An antibody Fv against a Streptomyces phosphoesterase domain

The starting design is an antibody Fv that straddles a mostly helical, highly charged face of a calcineurin-like phosphoesterase domain-containing protein from Streptomyces. All structures and effects on binding here come from a prediction model, not from measurement.

Target sequence: MIVIAHLSDIHIDGGHRSFERTRTVMDYLEDLPYDLDVVLVTGDIADHALPAEYEQARRLLTSRHPVVICPGNHDARPAFRQFLLGQPESATPINQVHHADELVIALCDSSVSGSDEGFLDDETLVWLEDVLTQTPAEMPVLGRV

Starting design: VH: EVQLVQSGAEVKKPGASVKVSCKASGYTYGNNFMYWVRQAPGQGLEWIGEIDTQLGTSNFNEKFKSRATLTVDTSTSTAYLELSSLRSEDTAVYYCARGPSFAYWGQGTLVTVSS VL: DIQMTQSPSSLSASVGDRVTITCKASQNVSSSLAWFQQKPGKAPKGLIRSASRLYSGVPSRFSGSGSGTDFTLTISSLQPEDFATYYCQQDDGLTVTFGQGTKVEIK

Co-folded model of the target and the binder:
Amino acid sequence: MIVIAHLSDIHIDGGHRSFERTRTVMDYLEDLPYDLDVVLVTGDIADHALPAEYEQARRLLTSRHPVVICPGNHDARPAFRQFLLGQPESATPINQVHHADELVIALCDSSVSGSDEGFLDDETLVWLEDVLTQTPAEMPVLGRV
Amino acid sequence: EVQLVQSGAEVKKPGASVKVSCKASGYTYGNNFMYWVRQAPGQGLEWIGEIDTQLGTSNFNEKFKSRATLTVDTSTSTAYLELSSLRSEDTAVYYCARGPSFAYWGQGTLVTVSS
Amino acid sequence: DIQMTQSPSSLSASVGDRVTITCKASQNVSSSLAWFQQKPGKAPKGLIRSASRLYSGVPSRFSGSGSGTDFTLTISSLQPEDFATYYCQQDDGLTVTFGQGTKVEIK
């Protein structure tokens, strides 16, 4: 059995309410008597894409469970990469794959800065095709757009 | 179970540097931070800083920022605290700790700074 | 910077007593407050996290309460193994600050 916790739109903003709400959920997950296959955090992570917001988010999203994070429309790809992923700054899509024993999760970055509408560019579609091609036919793939 | 084993006691002269190691063993799923805390004799606990063991990025108590360096060696699962320009006031037991919420602590390393 | 002030600095109590220790933050820390126990020559041990959640294996006689700036650790019936120094800690995801400690001594 595969068990996934999905958190969306934590909106870290330097205020107490978003920090407390997120910590309450992470505390609940930490106290579970079983292991999760992944904690998937999607949507807007940092409300203003500030370095301090991402630093708080990184500390807050620490868990004994695997945690995978993807951006929303309030996030900025360069800062997200630098402060959450430890990668060089880049504006290219933040596409990620997570391999669990019985599942592959493909995380497509459809974020468009400042827009409620998403967009999957050709780079992301090529990346996704490659992930699907390299995944065994019998392996479940959970896609997030 | 998670264990944190620190290097042995050190005696240093003022102006020298010290490097304390902290080796992690046991299962630590998804926990990325190693914390460093010190305690001078008869005094309370003082946070020095932390390192994200996956990203290699560090954050410091402002008091130590100019003199402290945190590193990790992922091949040996060992974190290091280096403190430079030592003074007698740096005489303390130095602890490593690991998340979540400082749940795991090393045994401590006594560093004595005397002339 | 956030400062954490504990009260009292020390107290004397007998086995079976109800003991309360307070911790005051210089600014709102929501529920980002932990309590640690330390015995002489030993590393600290976690008791309470997130103001009121027990660490694994901590006896139920320990409890924490509070939010914002004012927090309390309570030991409902003091046991011989509870004579130690207690520290509160805030962790706002950017900085970590400990209180000065409260020594609980046998009367």

Binder residues are marked HC (heavy chain) or LC (light chain), and unmarked residues are the target's. Numbering is sequential along each chain, not by an antibody scheme.

The heavy chain gathers around R58 and R59, with CDR-H1 reaching toward S63 and P66, and CDR-H2 toward L85 and G86. The light chain follows the helix running from H16 to D31, while CDR-L3 reaches across to Q56 and R59. Each design is compared with the baseline, the best so far, which changes only where stated.

1. HC F33->L replaces a CDR-H1 ring that lies against R58 and R59. The design is less likely to bind, by the model. The leucine only grazes R59, and probably lacks the broad, flat face that arginine side chains can rest on.

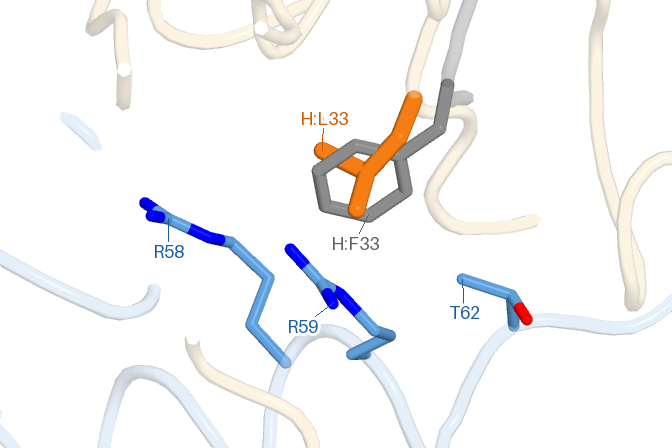
HC F33->L beside R58, R59 and T62, with the old side chain gray, the new one orange and target residues blue. These views use one predicted model apiece and draw its polar contacts as dashes; the text follows the consensus of the predictions, so the two can differ.

2. LC D92->F changes a CDR-L3 aspartate whose backbone hydrogen-bonds to Q56. The predicted effect is positive, and this becomes the baseline. The ring settles against H16 and F19, while neighbouring LC D91 trades its salt bridge with R59 for one with R23 and a backbone bond to R59. An aromatic patch that the aspartate left unused likely explains the gain.

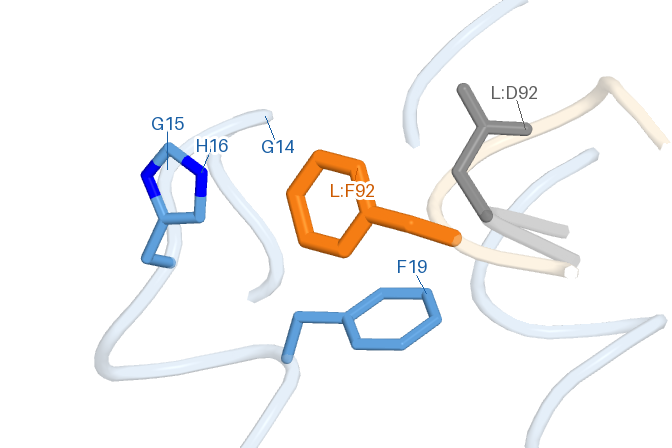
LC D92->F with G15, H16 and F19.

3. HC Y29->W enlarges the CDR-H1 ring that rests on P66. The score is essentially unchanged. Tryptophan finds no lasting contact, so the tyrosine's packing seems to contribute little, or is offset by new contacts nearby.

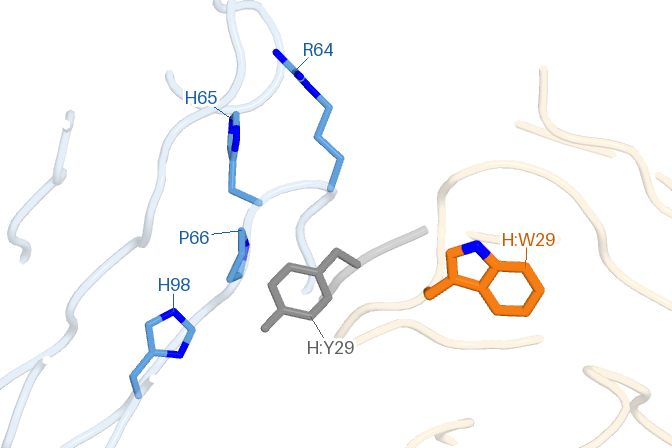
HC Y29->W with R64, H65 and P66.

4. HC L55->P alters a CDR-H2 leucine touching R58, L85 and G86, and LC R53->Q removes a CDR-L2 arginine paired with D27 and D31. This design is inferior by the score. Proline keeps only G86, and glutamine hardly reaches the aspartates. Either the lost packing or the lost charge pairing could be responsible.

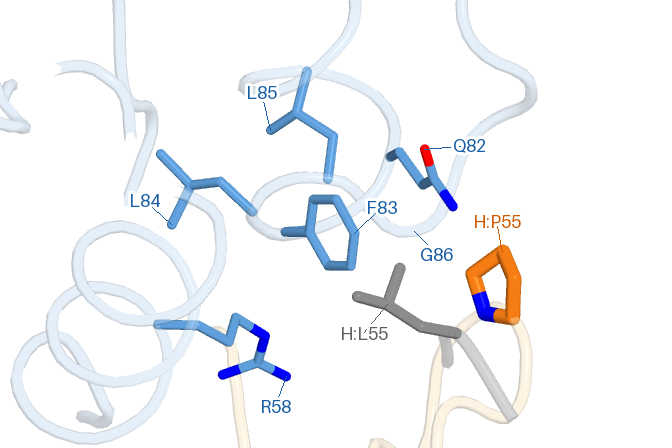
HC L55->P with R58, L85 and G86.

5. HC D52->R reverses the charge of a CDR-H2 residue salt-bridged to R58. It comes with LC S30->I, at a CDR-L1 serine lying against E20. By the model, the pair is less likely to bind. The arginine reaches L85 and the L84 backbone but sits close to R58, while the isoleucine covers H16, F19 and E20. Repulsion between the arginines is a plausible cause, though it is not isolated.

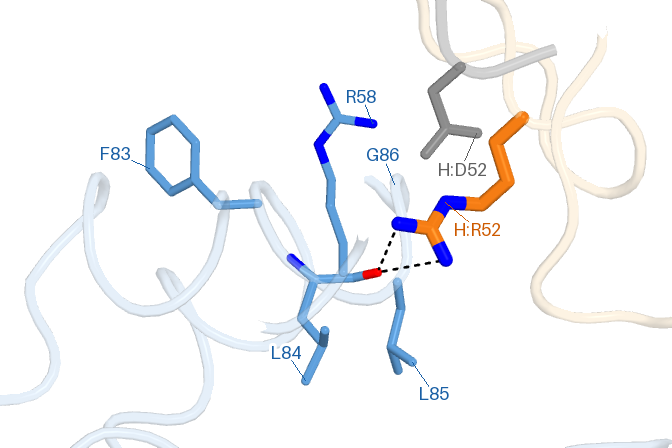
HC D52->R with R58, L84 and L85.

6. LC R49->I replaces a framework arginine that pairs with D27 and D31 and touches E30. LC G93->F adds a ring where the CDR-L3 backbone bonds to R59. Together they have a negative predicted effect. Isoleucine loses touch with the target, and phenylalanine merely keeps the backbone bond. The lost salt bridges may matter, as may a bulky residue in place of a flexible glycine.

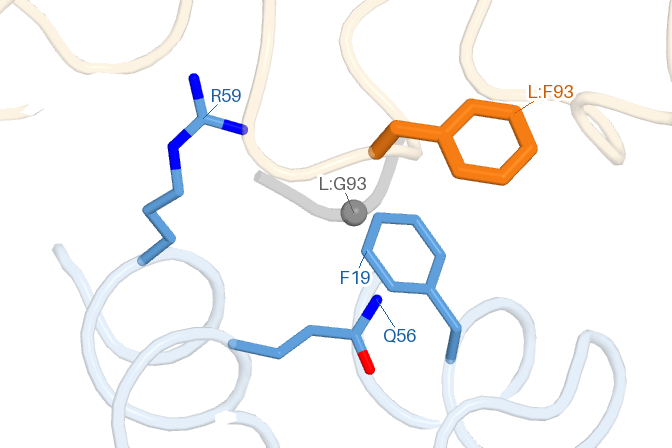
LC G93->F with F19, Q56 and R59.

7. HC D52->N neutralizes the aspartate paired with R58 while keeping nearly the same shape. The result is inferior by the score. Asparagine only brushes R58, and HC Q54 and HC L55 lose their hold on that arginine too. The negative charge appears to anchor this part of the loop.

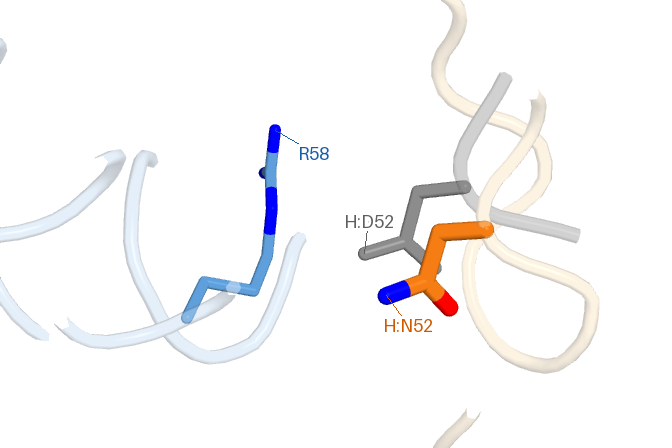
HC D52->N with R58.

8. HC F33->Y adds a hydroxyl to the ring that, in the baseline, touches R58, R59 and T62. The predicted effect is neutral. Tyrosine keeps R59, and HC N31 picks up contacts with R58. Taken with the leucine result, this suggests that the ring itself is what counts.

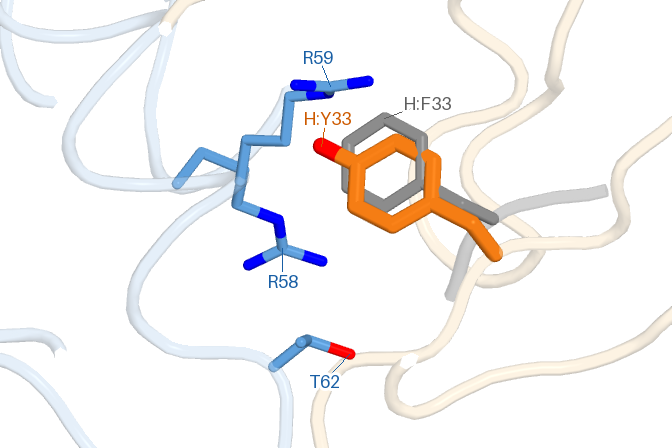
HC F33->Y with R58, R59 and T62.

9. HC Y29->T puts a small polar residue in place of the ring on P66. The model finds it about as likely to bind as the baseline. Threonine scarcely reaches P66, again suggesting that an aromatic contact here is dispensable.

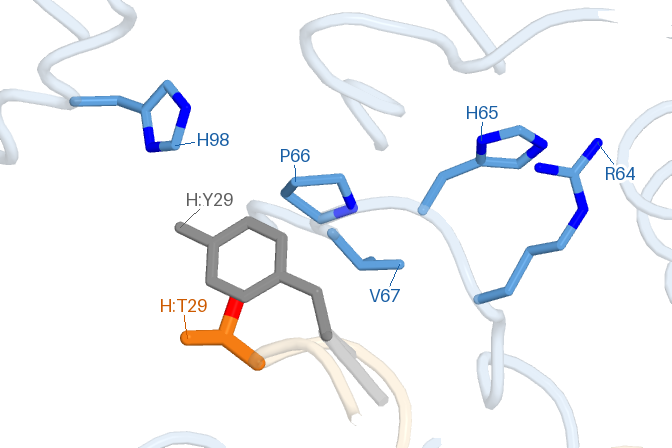
HC Y29->T with H65, P66 and V67.

10. HC G30->H gives a side chain to a CDR-H1 glycine that bonds to S63, backbone to backbone. By the score, it is a tie. Histidine takes over P66 and HC Y29 shifts to R64, while HC G30's and HC N31's backbone bonds to S63 disappear. The loop seems to exchange one set of contacts for a comparable one.

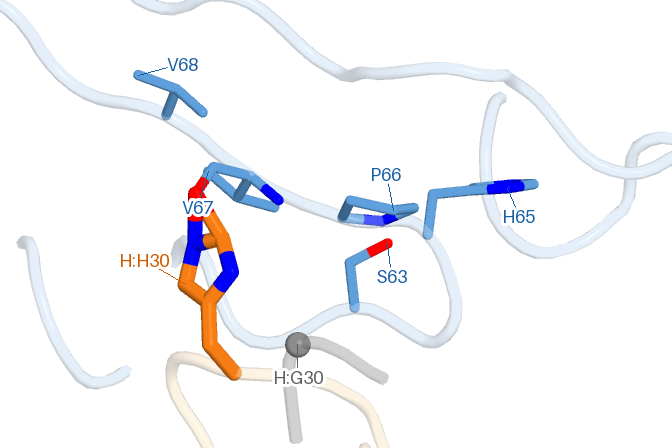
HC G30->H with S63, H65 and P66.

11. HC D52->N, at the partner of R58, is now combined with LC N28->K, at a CDR-L1 residue that touches H16 and bonds to it through the backbone. This design is less likely to bind, by the model. The asparagine makes no stable contact, and the lysine stays against H16 without the bond. Since HC D52->N is unfavorable alone, it may account for the result.

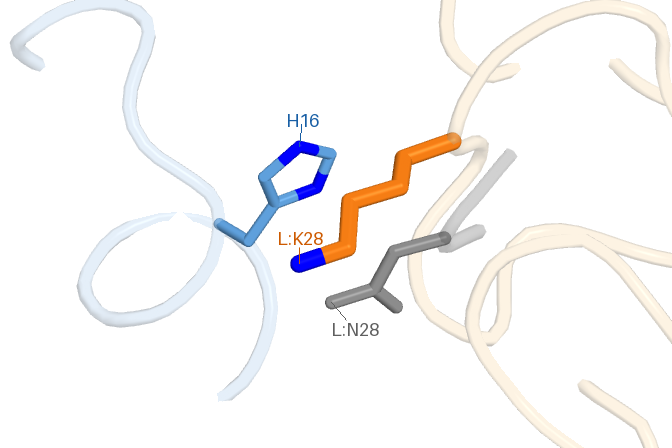
LC N28->K with H16.

12. HC N32->L changes a CDR-H1 residue in marginal contact with R58, and LC R49->N removes the arginine facing D27, E30 and D31. There is no clear predicted effect. Leucine just skims T62, and asparagine does not engage the target. Unless the leucine compensates, these salt bridges are expendable, perhaps because LC R53 serves the same aspartates. That weakens them as the explanation for design 6.

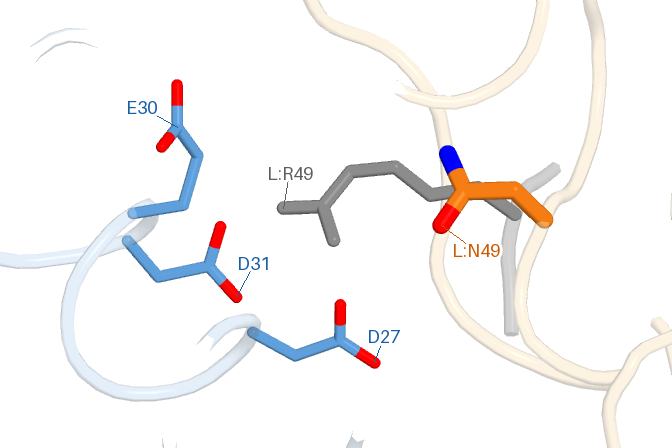
LC R49->N with D27, E30 and D31.

13. HC Y29->R replaces the ring on P66, and HC L55->N replaces the leucine against R58, L85 and G86. The design is superior by the score, and both mutations enter the baseline. Arginine keeps P66 and bonds to the L36 backbone. Asparagine stays against L85 and G86 and bonds to the backbones of L84 and L85. CDR-H1 also shifts, so that HC G30 now bonds to the R64 backbone and HC N32 to that of S63. Polar side chains satisfying exposed backbone probably explain the gain, but the two mutations cannot be credited separately.

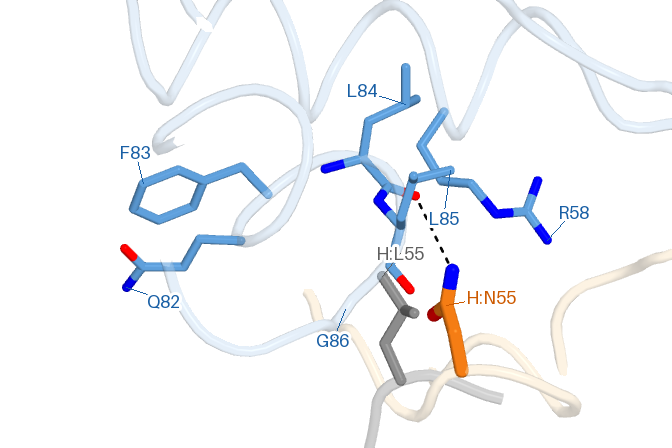
HC L55->N with R58, L84, L85 and G86.

14. HC G30->Q changes the glycine now bonded to R64, and LC F92->I removes the ring on H16 and F19. The predicted effect is strongly negative. Glutamine touches R64 without the backbone bond, HC R29 lets go of L36 and P66, and isoleucine is left with glancing contacts to H16 and R59. Weakening two separate parts of the interface at once may explain the size of the drop.

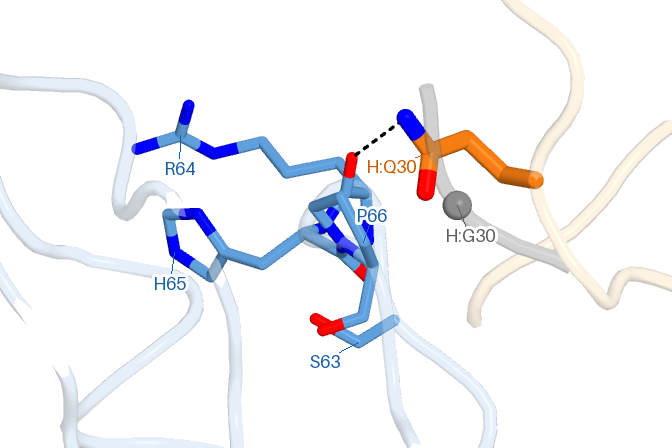
HC G30->Q with S63, R64 and P66.

15. HC G30->R changes that same R64-bonded glycine on its own. It leaves the design less likely to bind, by the model. The arginine finds no stable partner, HC R29 again loses L36 and P66, and HC N32 loses its bond to S63. Histidine was tolerated here in the earlier baseline, so the shifted loop may depend more on glycine, or arginine may be repelled near R64.

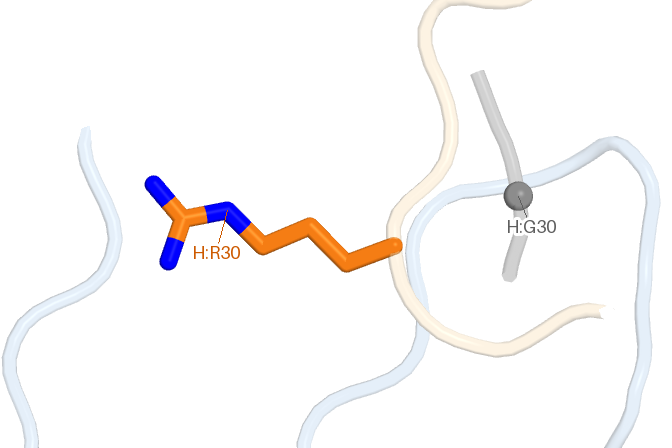
HC G30->R, with the old binder laid onto the new pose and no target residue close enough to be drawn.

16. LC S30->P replaces the serine against E20, and LC R49->L replaces the arginine paired with D27 and D31. The score rates the combination inferior. Proline touches H16 instead, leucine makes no lasting contact, and the backbone bonds from LC N28 to H16 and LC T95 to R59 are lost. Proline may distort CDR-L1, or a hydrophobic residue may suit the acidic patch less well than asparagine did.

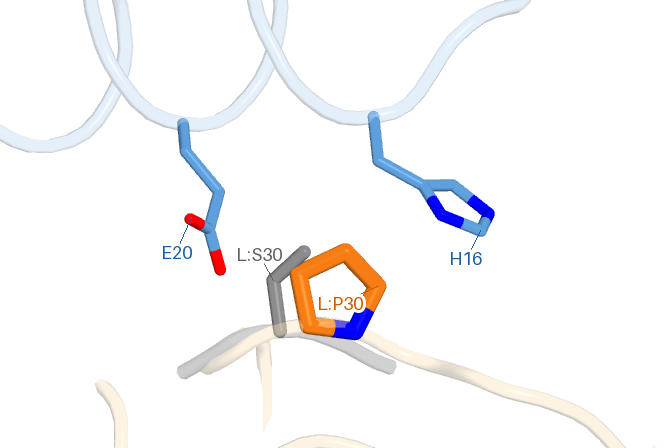
LC S30->P with H16 and E20.

17. HC T57->I changes a CDR-H2 threonine loosely near R58, Q82, F83 and G86, and LC S32->G removes a CDR-L1 hydrogen bond to R23. The predicted effect is negligible. Isoleucine fits against R58, F83 and G86, but glycine hardly meets F19 or R23, and HC N55 loses its bond to L85. The gains and losses may cancel.

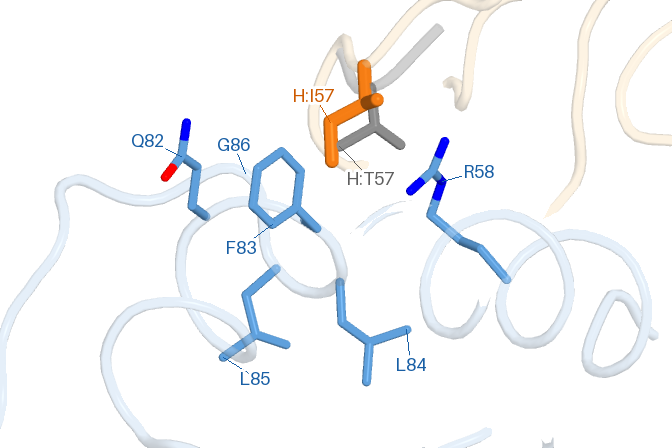
HC T57->I with R58, F83 and G86.

The best overall is design 13, which carries LC D92->F, HC Y29->R and HC L55->N. By the model, it is far more likely to bind than the starting design, and its interface is predicted with confidence.

Final design: VH: EVQLVQSGAEVKKPGASVKVSCKASGYTRGNNFMYWVRQAPGQGLEWIGEIDTQNGTSNFNEKFKSRATLTVDTSTSTAYLELSSLRSEDTAVYYCARGPSFAYWGQGTLVTVSS VL: DIQMTQSPSSLSASVGDRVTITCKASQNVSSSLAWFQQKPGKAPKGLIRSASRLYSGVPSRFSGSGSGTDFTLTISSLQPEDFATYYCQQDFGLTVTFGQGTKVEIK

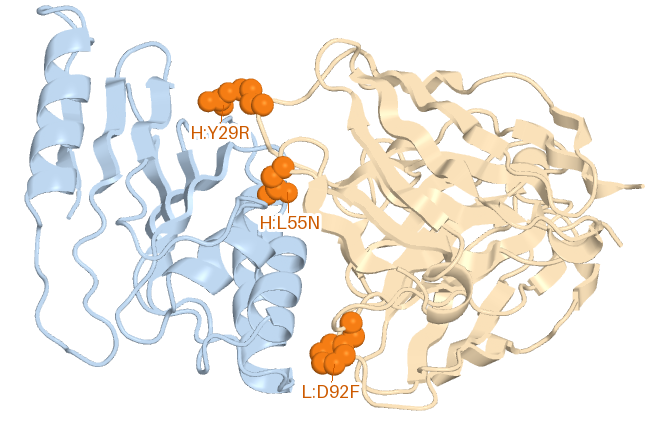
The whole final complex, with the target pale blue, the binder pale orange and side chains that differ from the start as orange spheres.

The predictions favor a binder that meets R58 and R59 with both charge and a flat surface: aspartate at HC 52, and phenylalanine or tyrosine at HC 33. They also favor an aromatic ring at LC 92 for H16 and F19. At the edges, they prefer hydrogen-bond donors for the target's exposed backbone, with arginine at HC 29 and asparagine at HC 55, supported only as a pair, and glycine kept beside the former at HC 30. D27 and D31 are met by arginines at LC 49 and LC 53, although the first appears replaceable by asparagine.

The clearest things to avoid are losing the charge at HC 52, trading the HC 33 ring for leucine, and putting arginine at HC 30. Prolines at HC 55 or LC 30, aliphatic residues at LC 49 and isoleucine at LC 92 are also suspect, though each appears only alongside another mutation.